# A minibinder against the small subunit of acetolactate synthase

An arginine stood out from a helix of the target, the acetolactate synthase small subunit from a TACK group archaeon. Beside it lay a patch built around a leucine and a tyrosine, a loop, and the edge of a β-sheet.

Target sequence: MNQKAEPRILVMIVEDKPGVLYKVSSIIRRRGINIDAISVAATTEPGISKMTFLVNVDEETMEQLVRQIEKVPTVISVGSSPIRGLYSKELALIKANVSKPGEREALRALAMKFNARIVEEKAFTLTIEIVGLPEEVSNFINEVKVITEIVDLSRSGPVALSR

Starting binder, 68 residues: SPKNISDLSDAEFKELFELLARTIEAVVENYDLKEGEPIVVRLLVGGLEFEVTIFKGGNFTMRPVRDQ

Predicted complex (target, then binder):
């Protein structure tokens, strides 16, 4: 019985050579795995970068993916974790419609529940900032959609450190 | 249903990463990026739209646009 897919972060340290991102992304793509976000950042060592992929897979598939990526010559190290096993945050900005009676008050209450900030109020829109785990950000967005329509949405994708 | 990088053809997938590399290089070379002031670019490949955020020094993120 396969475990259900869940959000997981795949993190690797790589040499900054042309085509490394393409090579790793090809491996993921060919397994039919959806990639929800990619982040690439330099490390403190020149010529060495950290690549982070947000994917939705079961544990067994993730383990197979890690073993395959480990074999890529320019990959120095690779690991994965459920988002729960990392210190991780994502930022989102949500602009929501508040044209109808009660919507503004409902969104204020929801923002308080999730420790989100209202960063702009206009006659017919509220803009809300949330920082949290990617799952918490997704849950907040889904609850906003129950209350009203989202006019605009921008998500950063996760940043993560091992605990 | 949402579309993702895995839905691209082989040619489109290669095009995406070539375009990404050129875009990052062009932004880093032609803009004086400041800390906390990234540039956001939208890439369109194979009918999919990607939001790329490029930071000072060439760090970046990319994600599919799914809000439409």

All structures, and every gain or loss in binding, were computed rather than measured.

In the starting model, the binder's N-terminal loop ran along target G32 to I35. On its first helix, D10 formed a salt bridge with that arginine, target R29, while F13 and F17 lay against the target helix. Its third strand paired with the target sheet through the backbones of F60 and M62.

Each mutant was compared with the parent, meaning the best design up to that point. Residues belong to the binder unless marked as the target's.

## 1. S9N/F13V/F60Y

In the S9N/F13V/F60Y mutant, the predicted interaction with the target was greatly weakened. In the parent, the S9 backbone hydrogen-bonded to target R29, F13 covered target Y22, S25, S26 and R29, and F60 rested on target L21 and V40. The mutant could not be placed reliably, so its contacts were unknown. Shrinking one ring and adding a hydroxyl to another in a nonpolar spot were both plausible costs.

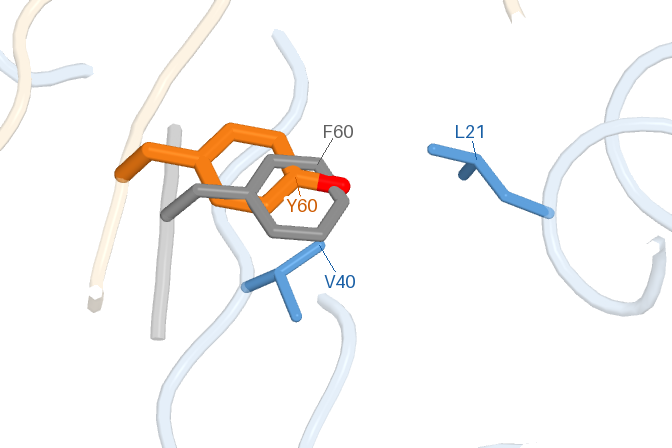
F60Y beside target L21 and V40, with the old side chain gray, the new one orange and target residues blue. In every panel, a dashed line is a polar contact in that particular model; the text counts only contacts that most of the models share.

## 2. I5M/K14R

The I5M/K14R substitutions enhanced predicted affinity for the target. In the N-terminal loop, M5 kept the isoleucine's contact with target I35 and added a backbone hydrogen bond to target N34. On the helix, R14 leaned on target Y22 as the lysine had. Unbranched methionine may have let the loop settle better, although neither change was tested alone. Both were carried forward.

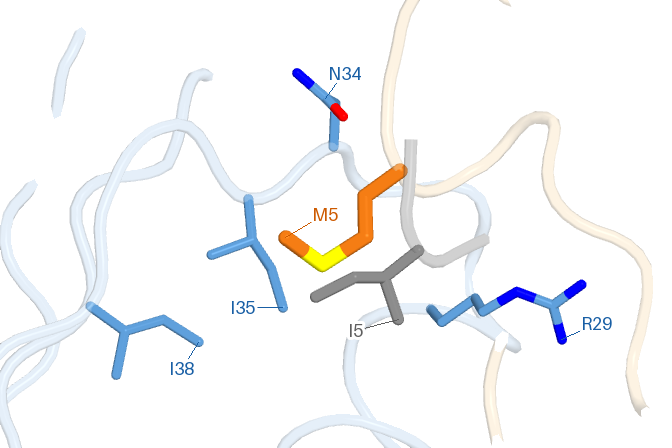
I5M with target R29, N34, I35 and I38.

## 3. M5F/N59L

The M5F/N59L substitutions severely compromised modelled affinity. F5 touched target I38 as well as I35, but lost the backbone bond to target N34. On the third strand, L59 lay against target A41 and A42 without the asparagine's hydrogen bond to the latter's backbone. Both positions had traded polar bonds for nonpolar contact, apparently a poor exchange, and the parent stayed.

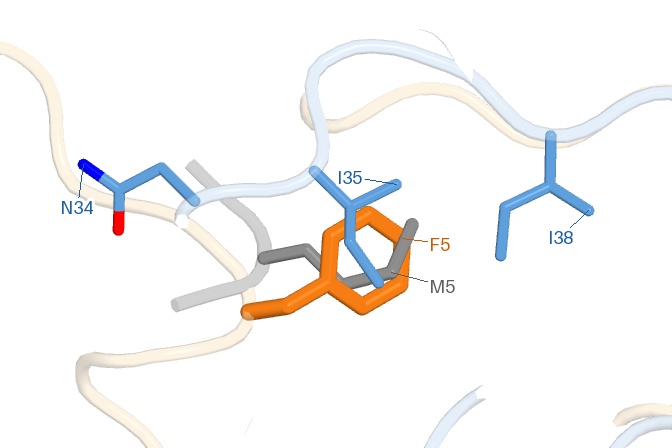
M5F with target N34, I35 and I38.

## 4. N4E/S6N

After N4E/S6N, the binder was expected to bind tighter. S6 had only grazed target R29 and N34, whereas N6 hydrogen-bonded to the backbone of target G32 and I33 and, through its own backbone, to target N34. E4 also gained a hydrogen bond to target N34. This network probably outweighed the loss of the S9 backbone bond to target R29. The mutant became the parent.

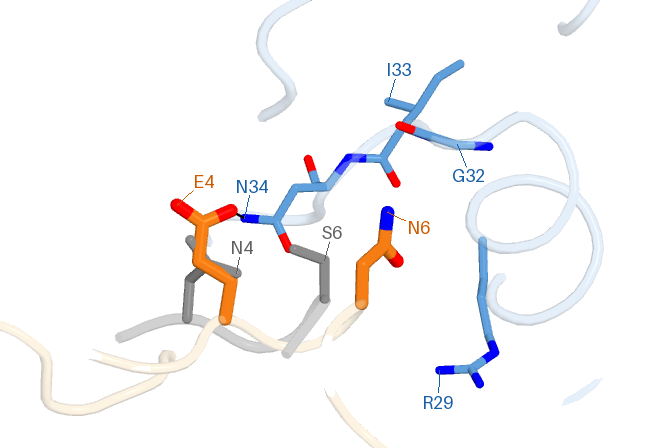
S6N and N4E with target R29, G32, I33 and N34.

## 5. N59L/R63E/R66Y

With N59L/R63E/R66Y introduced, what we saw was much looser predicted binding. R63, on the third strand, had formed a salt bridge with target E90 while sitting near the positive target R155. E63 instead put a negative charge beside target E90. Y66 gave up the arginine's salt bridge to target D36, and L59 again lost the bond to target A42. The N-terminal loop shed hydrogen bonds too, so the damage may have been cumulative.

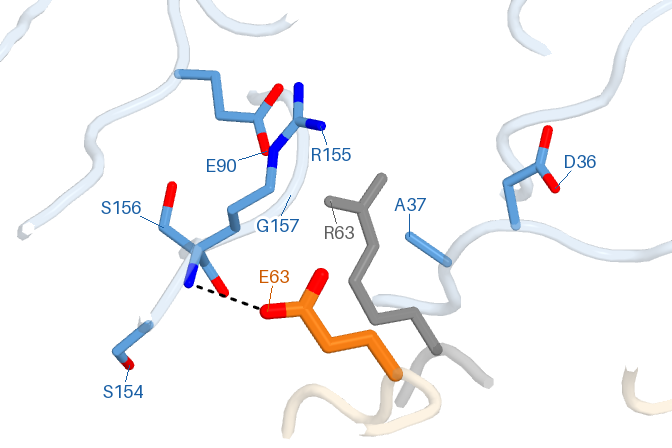
R63E with target D36, A37, E90 and S154 to G157.

## 6. F13V/R66Y/D67S

F13V/R66Y/D67S was evaluated for its effect on binding, and the computed verdict was strongly unfavorable. V13 still reached target Y22 and R29, but no longer S25 and S26 between them. Near the C-terminus, neither Y66 nor S67 held a lasting contact, where R66 had paired with target D36 and D67 had brushed target K145. Valine was probably too small to cover the helix face, though the lost salt bridge may have contributed.

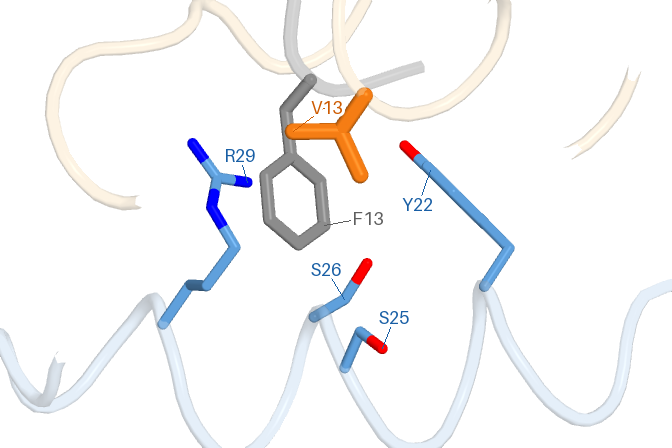
F13V with target Y22, S25, S26 and R29.

## 7. E4N/R14K/R63Q

In the E4N/R14K/R63Q mutant, the predicted interaction was essentially preserved. N4 lost its hydrogen bond to target N34, and K14 stayed on target Y22. Q63 gave up the salt bridge to target E90 but hydrogen-bonded to the backbone of target R155. Relief of repulsion from that arginine may have offset the losses, which also included the N6 backbone bond to target N34 and the R66 salt bridge. The parent was kept.

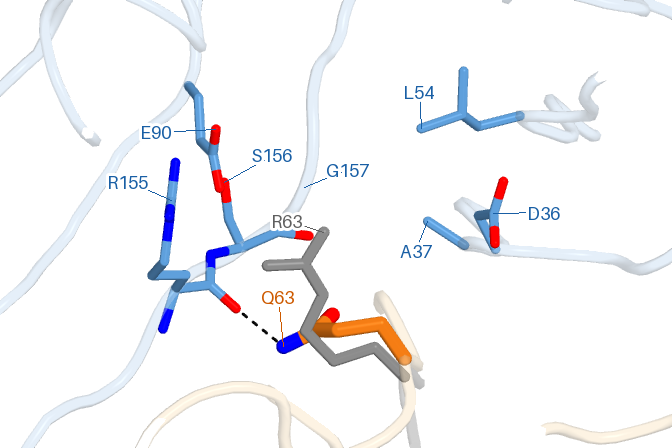
R63Q among target residues including A37, E90 and R155.

## 8. S9K/E51R/M62Q

The S9K/E51R/M62Q substitutions sharply reduced predicted affinity. No trustworthy complex emerged, leaving only the parent's geometry to reason from. S9 had sat near target R29, and E51, on the second strand, near target R155, so both new positive charges could have met repulsion. Q62 also put a polar side chain where the strand paired with target I38.

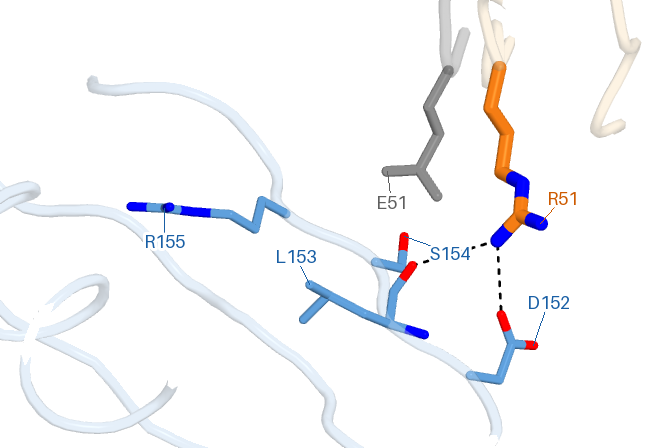
E51R with target D152, L153, S154 and R155.

## 9. N6L/F60L/R66Q

The N6L/F60L/R66Q substitutions compromised modelled affinity. L6 kept the backbone bond to target N34, but its side chain could not hydrogen-bond to target G32 or I33. L60 stayed paired with target V40 yet fell short of target L21, and Q66 let go of target D36. Elsewhere, E4 lost its hydrogen bond while S9 regained its bond to target R29. Any of the substitutions could have been responsible.

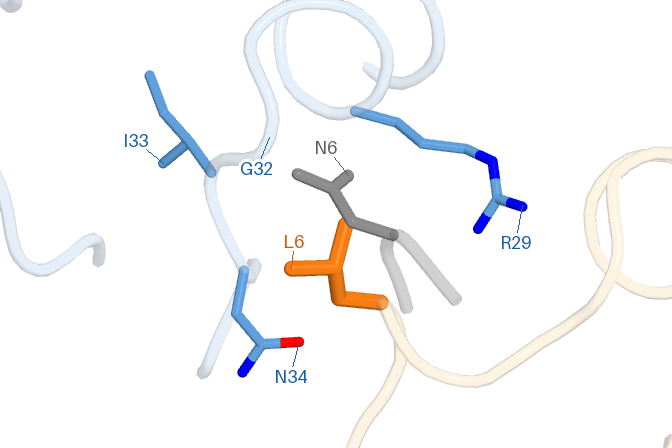
N6L with target R29, G32, I33 and N34.

## 10. N6R/S9T/V40T

After N6R/S9T/V40T, the binder was expected to bind much as before. R6 retained hydrogen bonds to target G32 and N34, and simply rested against target I33. T9 skimmed target R29 as the serine had, and T40, on the first strand, made only glancing contact with target S154. The loop seemed able to accommodate a long polar side chain, but the parent stayed.

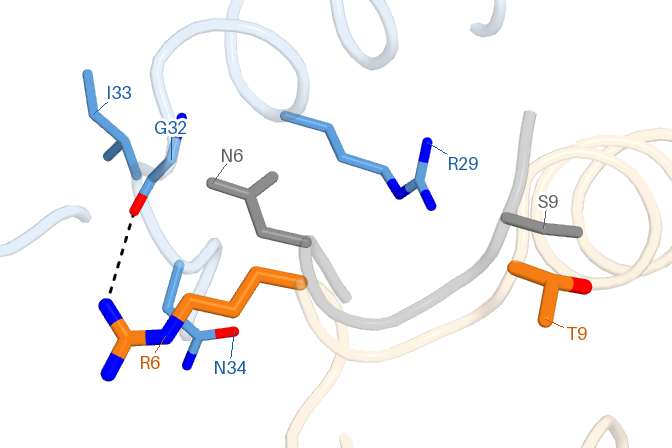
N6R and S9T with target R29, G32, I33 and N34.

## 11. N6A/S9T

With N6A/S9T introduced, what we saw was steady predicted binding, and the parent was again retained. A6 lost the bonds to target G32 and I33 but kept both its packing and its backbone bond with target N34. T9 remained peripheral. This suggested that the N6 side-chain hydrogen bonds were worth little, perhaps because water competes well for such bonds at a surface.

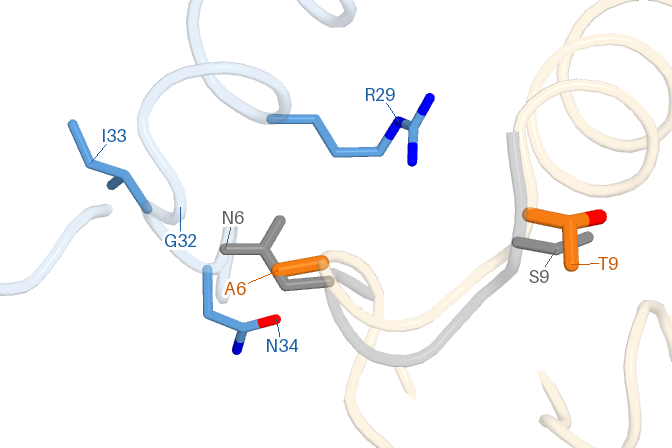
N6A and S9T with target R29, G32, I33 and N34.

## 12. L20Y/R63K

When L20Y/R63K was evaluated, the computed effect on binding was strongly unfavorable. On the helix, Y20 pressed against target L21, which the leucine had hardly reached. K63 stayed on target A37 and exchanged the salt bridge to target E90 for a bond to the backbone of target R155, while S9 regained its bond to target R29. These contacts did not explain so large a drop. Tyrosine may have crowded the interface, or lysine may have left an unpaired charge.

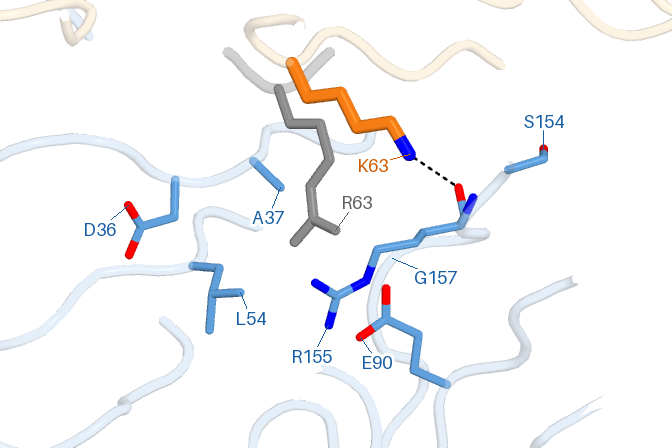
R63K among target residues including A37, E90 and R155.

## 13. N6Q/L8Y/F13N

In the N6Q/L8Y/F13N mutant, the modelled interaction was greatly weakened. Q6 kept a hydrogen bond to target I33 but lost those to target G32 and N34, and Y8 preserved the backbone bond to target R29. N13 touched target Y22 and R29 and hydrogen-bonded to target S26, but left target S25 uncovered. A small amide was probably a poor replacement for a broad aromatic face, though its effect was not isolated.

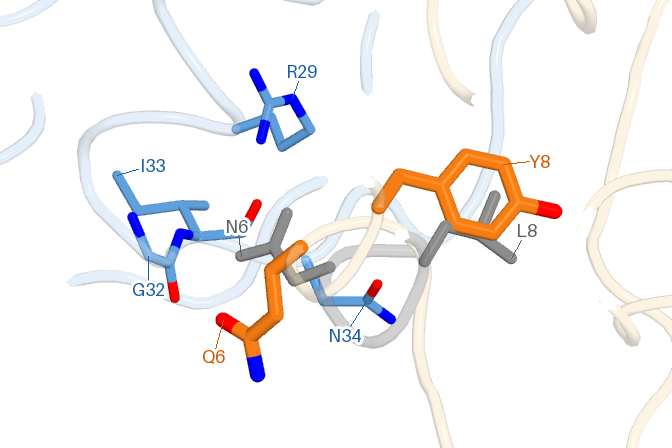
N6Q and L8Y with target R29, G32, I33 and N34.

## 14. F60L/R63L/P64T

The F60L/R63L/P64T substitutions, all on the third strand, reduced predicted affinity. L60 again held target V40 and missed target L21. L63 lay against target A37 and R155 with no salt bridge, and T64, like the proline, scarcely met the target. As in mutant 9, E4 lost its hydrogen bond and S9 recovered its own. The recurrence hinted that position 60 needed the reach of phenylalanine.

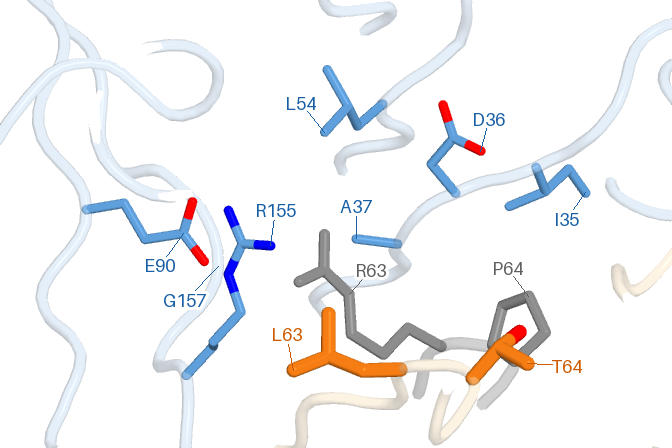
R63L and P64T among target residues including D36, A37, E90 and R155.

## 15. F50V/T61N/R63Q

The F50V/T61N/R63Q substitutions boosted predicted affinity. T61 had rested on target S39 and S156, whereas N61 hydrogen-bonded to target S39, and neighboring M62 now packed against target I38. Q63 stayed on target A37, free of both attraction to target E90 and repulsion from target R155. Position 50, on the second strand, made no lasting target contact either way. A better-seated third strand may have outweighed the loss of the E4 hydrogen bond and of the F13 contact with target S26. This mutant became the parent.

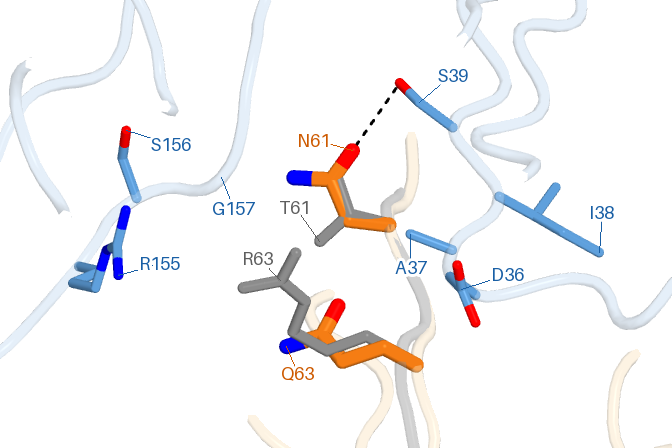
R63Q and T61N among target residues including A37, I38, S39 and R155.

## 16. E4N/P38F/N61T

After E4N/P38F/N61T, the binder was expected to bind more loosely. N4 still touched target N34, and loop position 38 remained out of steady contact. T61 lost the hydrogen bond to target S39, though it gained one to the backbone of target S156. M5 and N6 lost their backbone bonds to target N34, and added contacts from N6 and F13 apparently did not compensate. The result fitted a preference for asparagine at 61 without proving it.

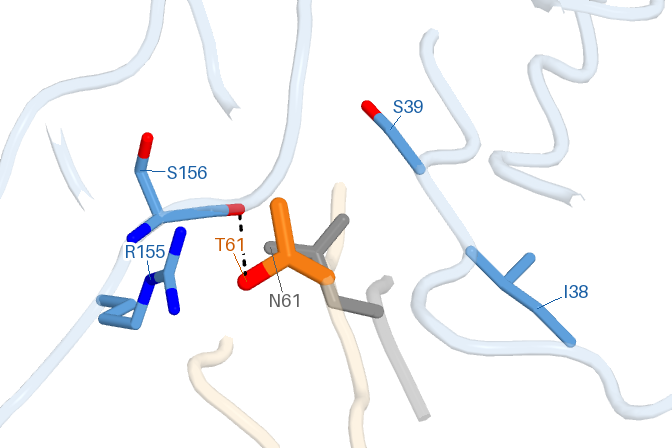
N61T with target I38, S39, R155 and S156.

## The final design

Mutant 15 was the best overall, carrying N4E/I5M/S6N/K14R/F50V/T61N/R63Q. It was predicted to bind far better than the starting design, and its interface was modelled with confidence.

Final sequence: SPKEMNDLSDAEFRELFELLARTIEAVVENYDLKEGEPIVVRLLVGGLEVEVTIFKGGNFNMQPVRDQ

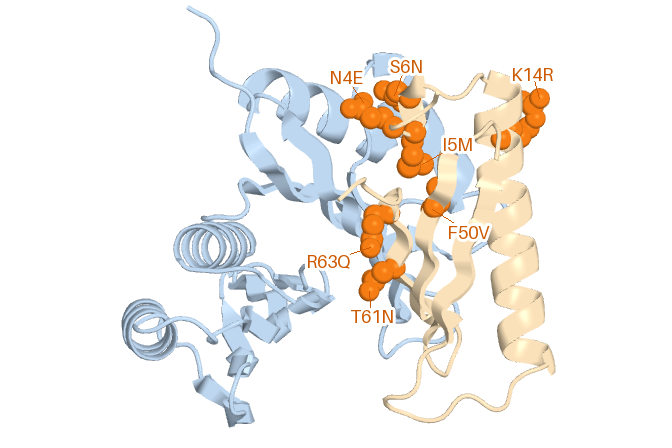
The final complex, with the target pale blue, the binder pale orange and side chains that differ from the start as orange spheres.

## What this target wants

The predictions favored aromatic cover for the target helix: F13 across target Y22, S25 and R29, and F60 between target L21 and V40. Every mutant altering either fared worse, though always alongside other substitutions. F17 on the same patch and D10 opposite target R29 were never varied.

Along the sheet edge, the models favored backbone pairing through F60 and M62, with asparagines at 59 and 61 bonding to target A42 and S39. Neutral glutamine sufficed at 63, between opposite target charges. R66 paired with target D36, although that bridge was once lost without net cost. In the N-terminal loop, they favored methionine at 5 and backbone bonds to target R29 and N34, while position 6 accepted asparagine, arginine or alanine.

The same predictions argued against smaller side chains at 13 or 60 and leucine at 59 and, more tentatively, against aromatics at 5 or 20, glutamate or lysine at 63, and new positive charges beside the target's arginines.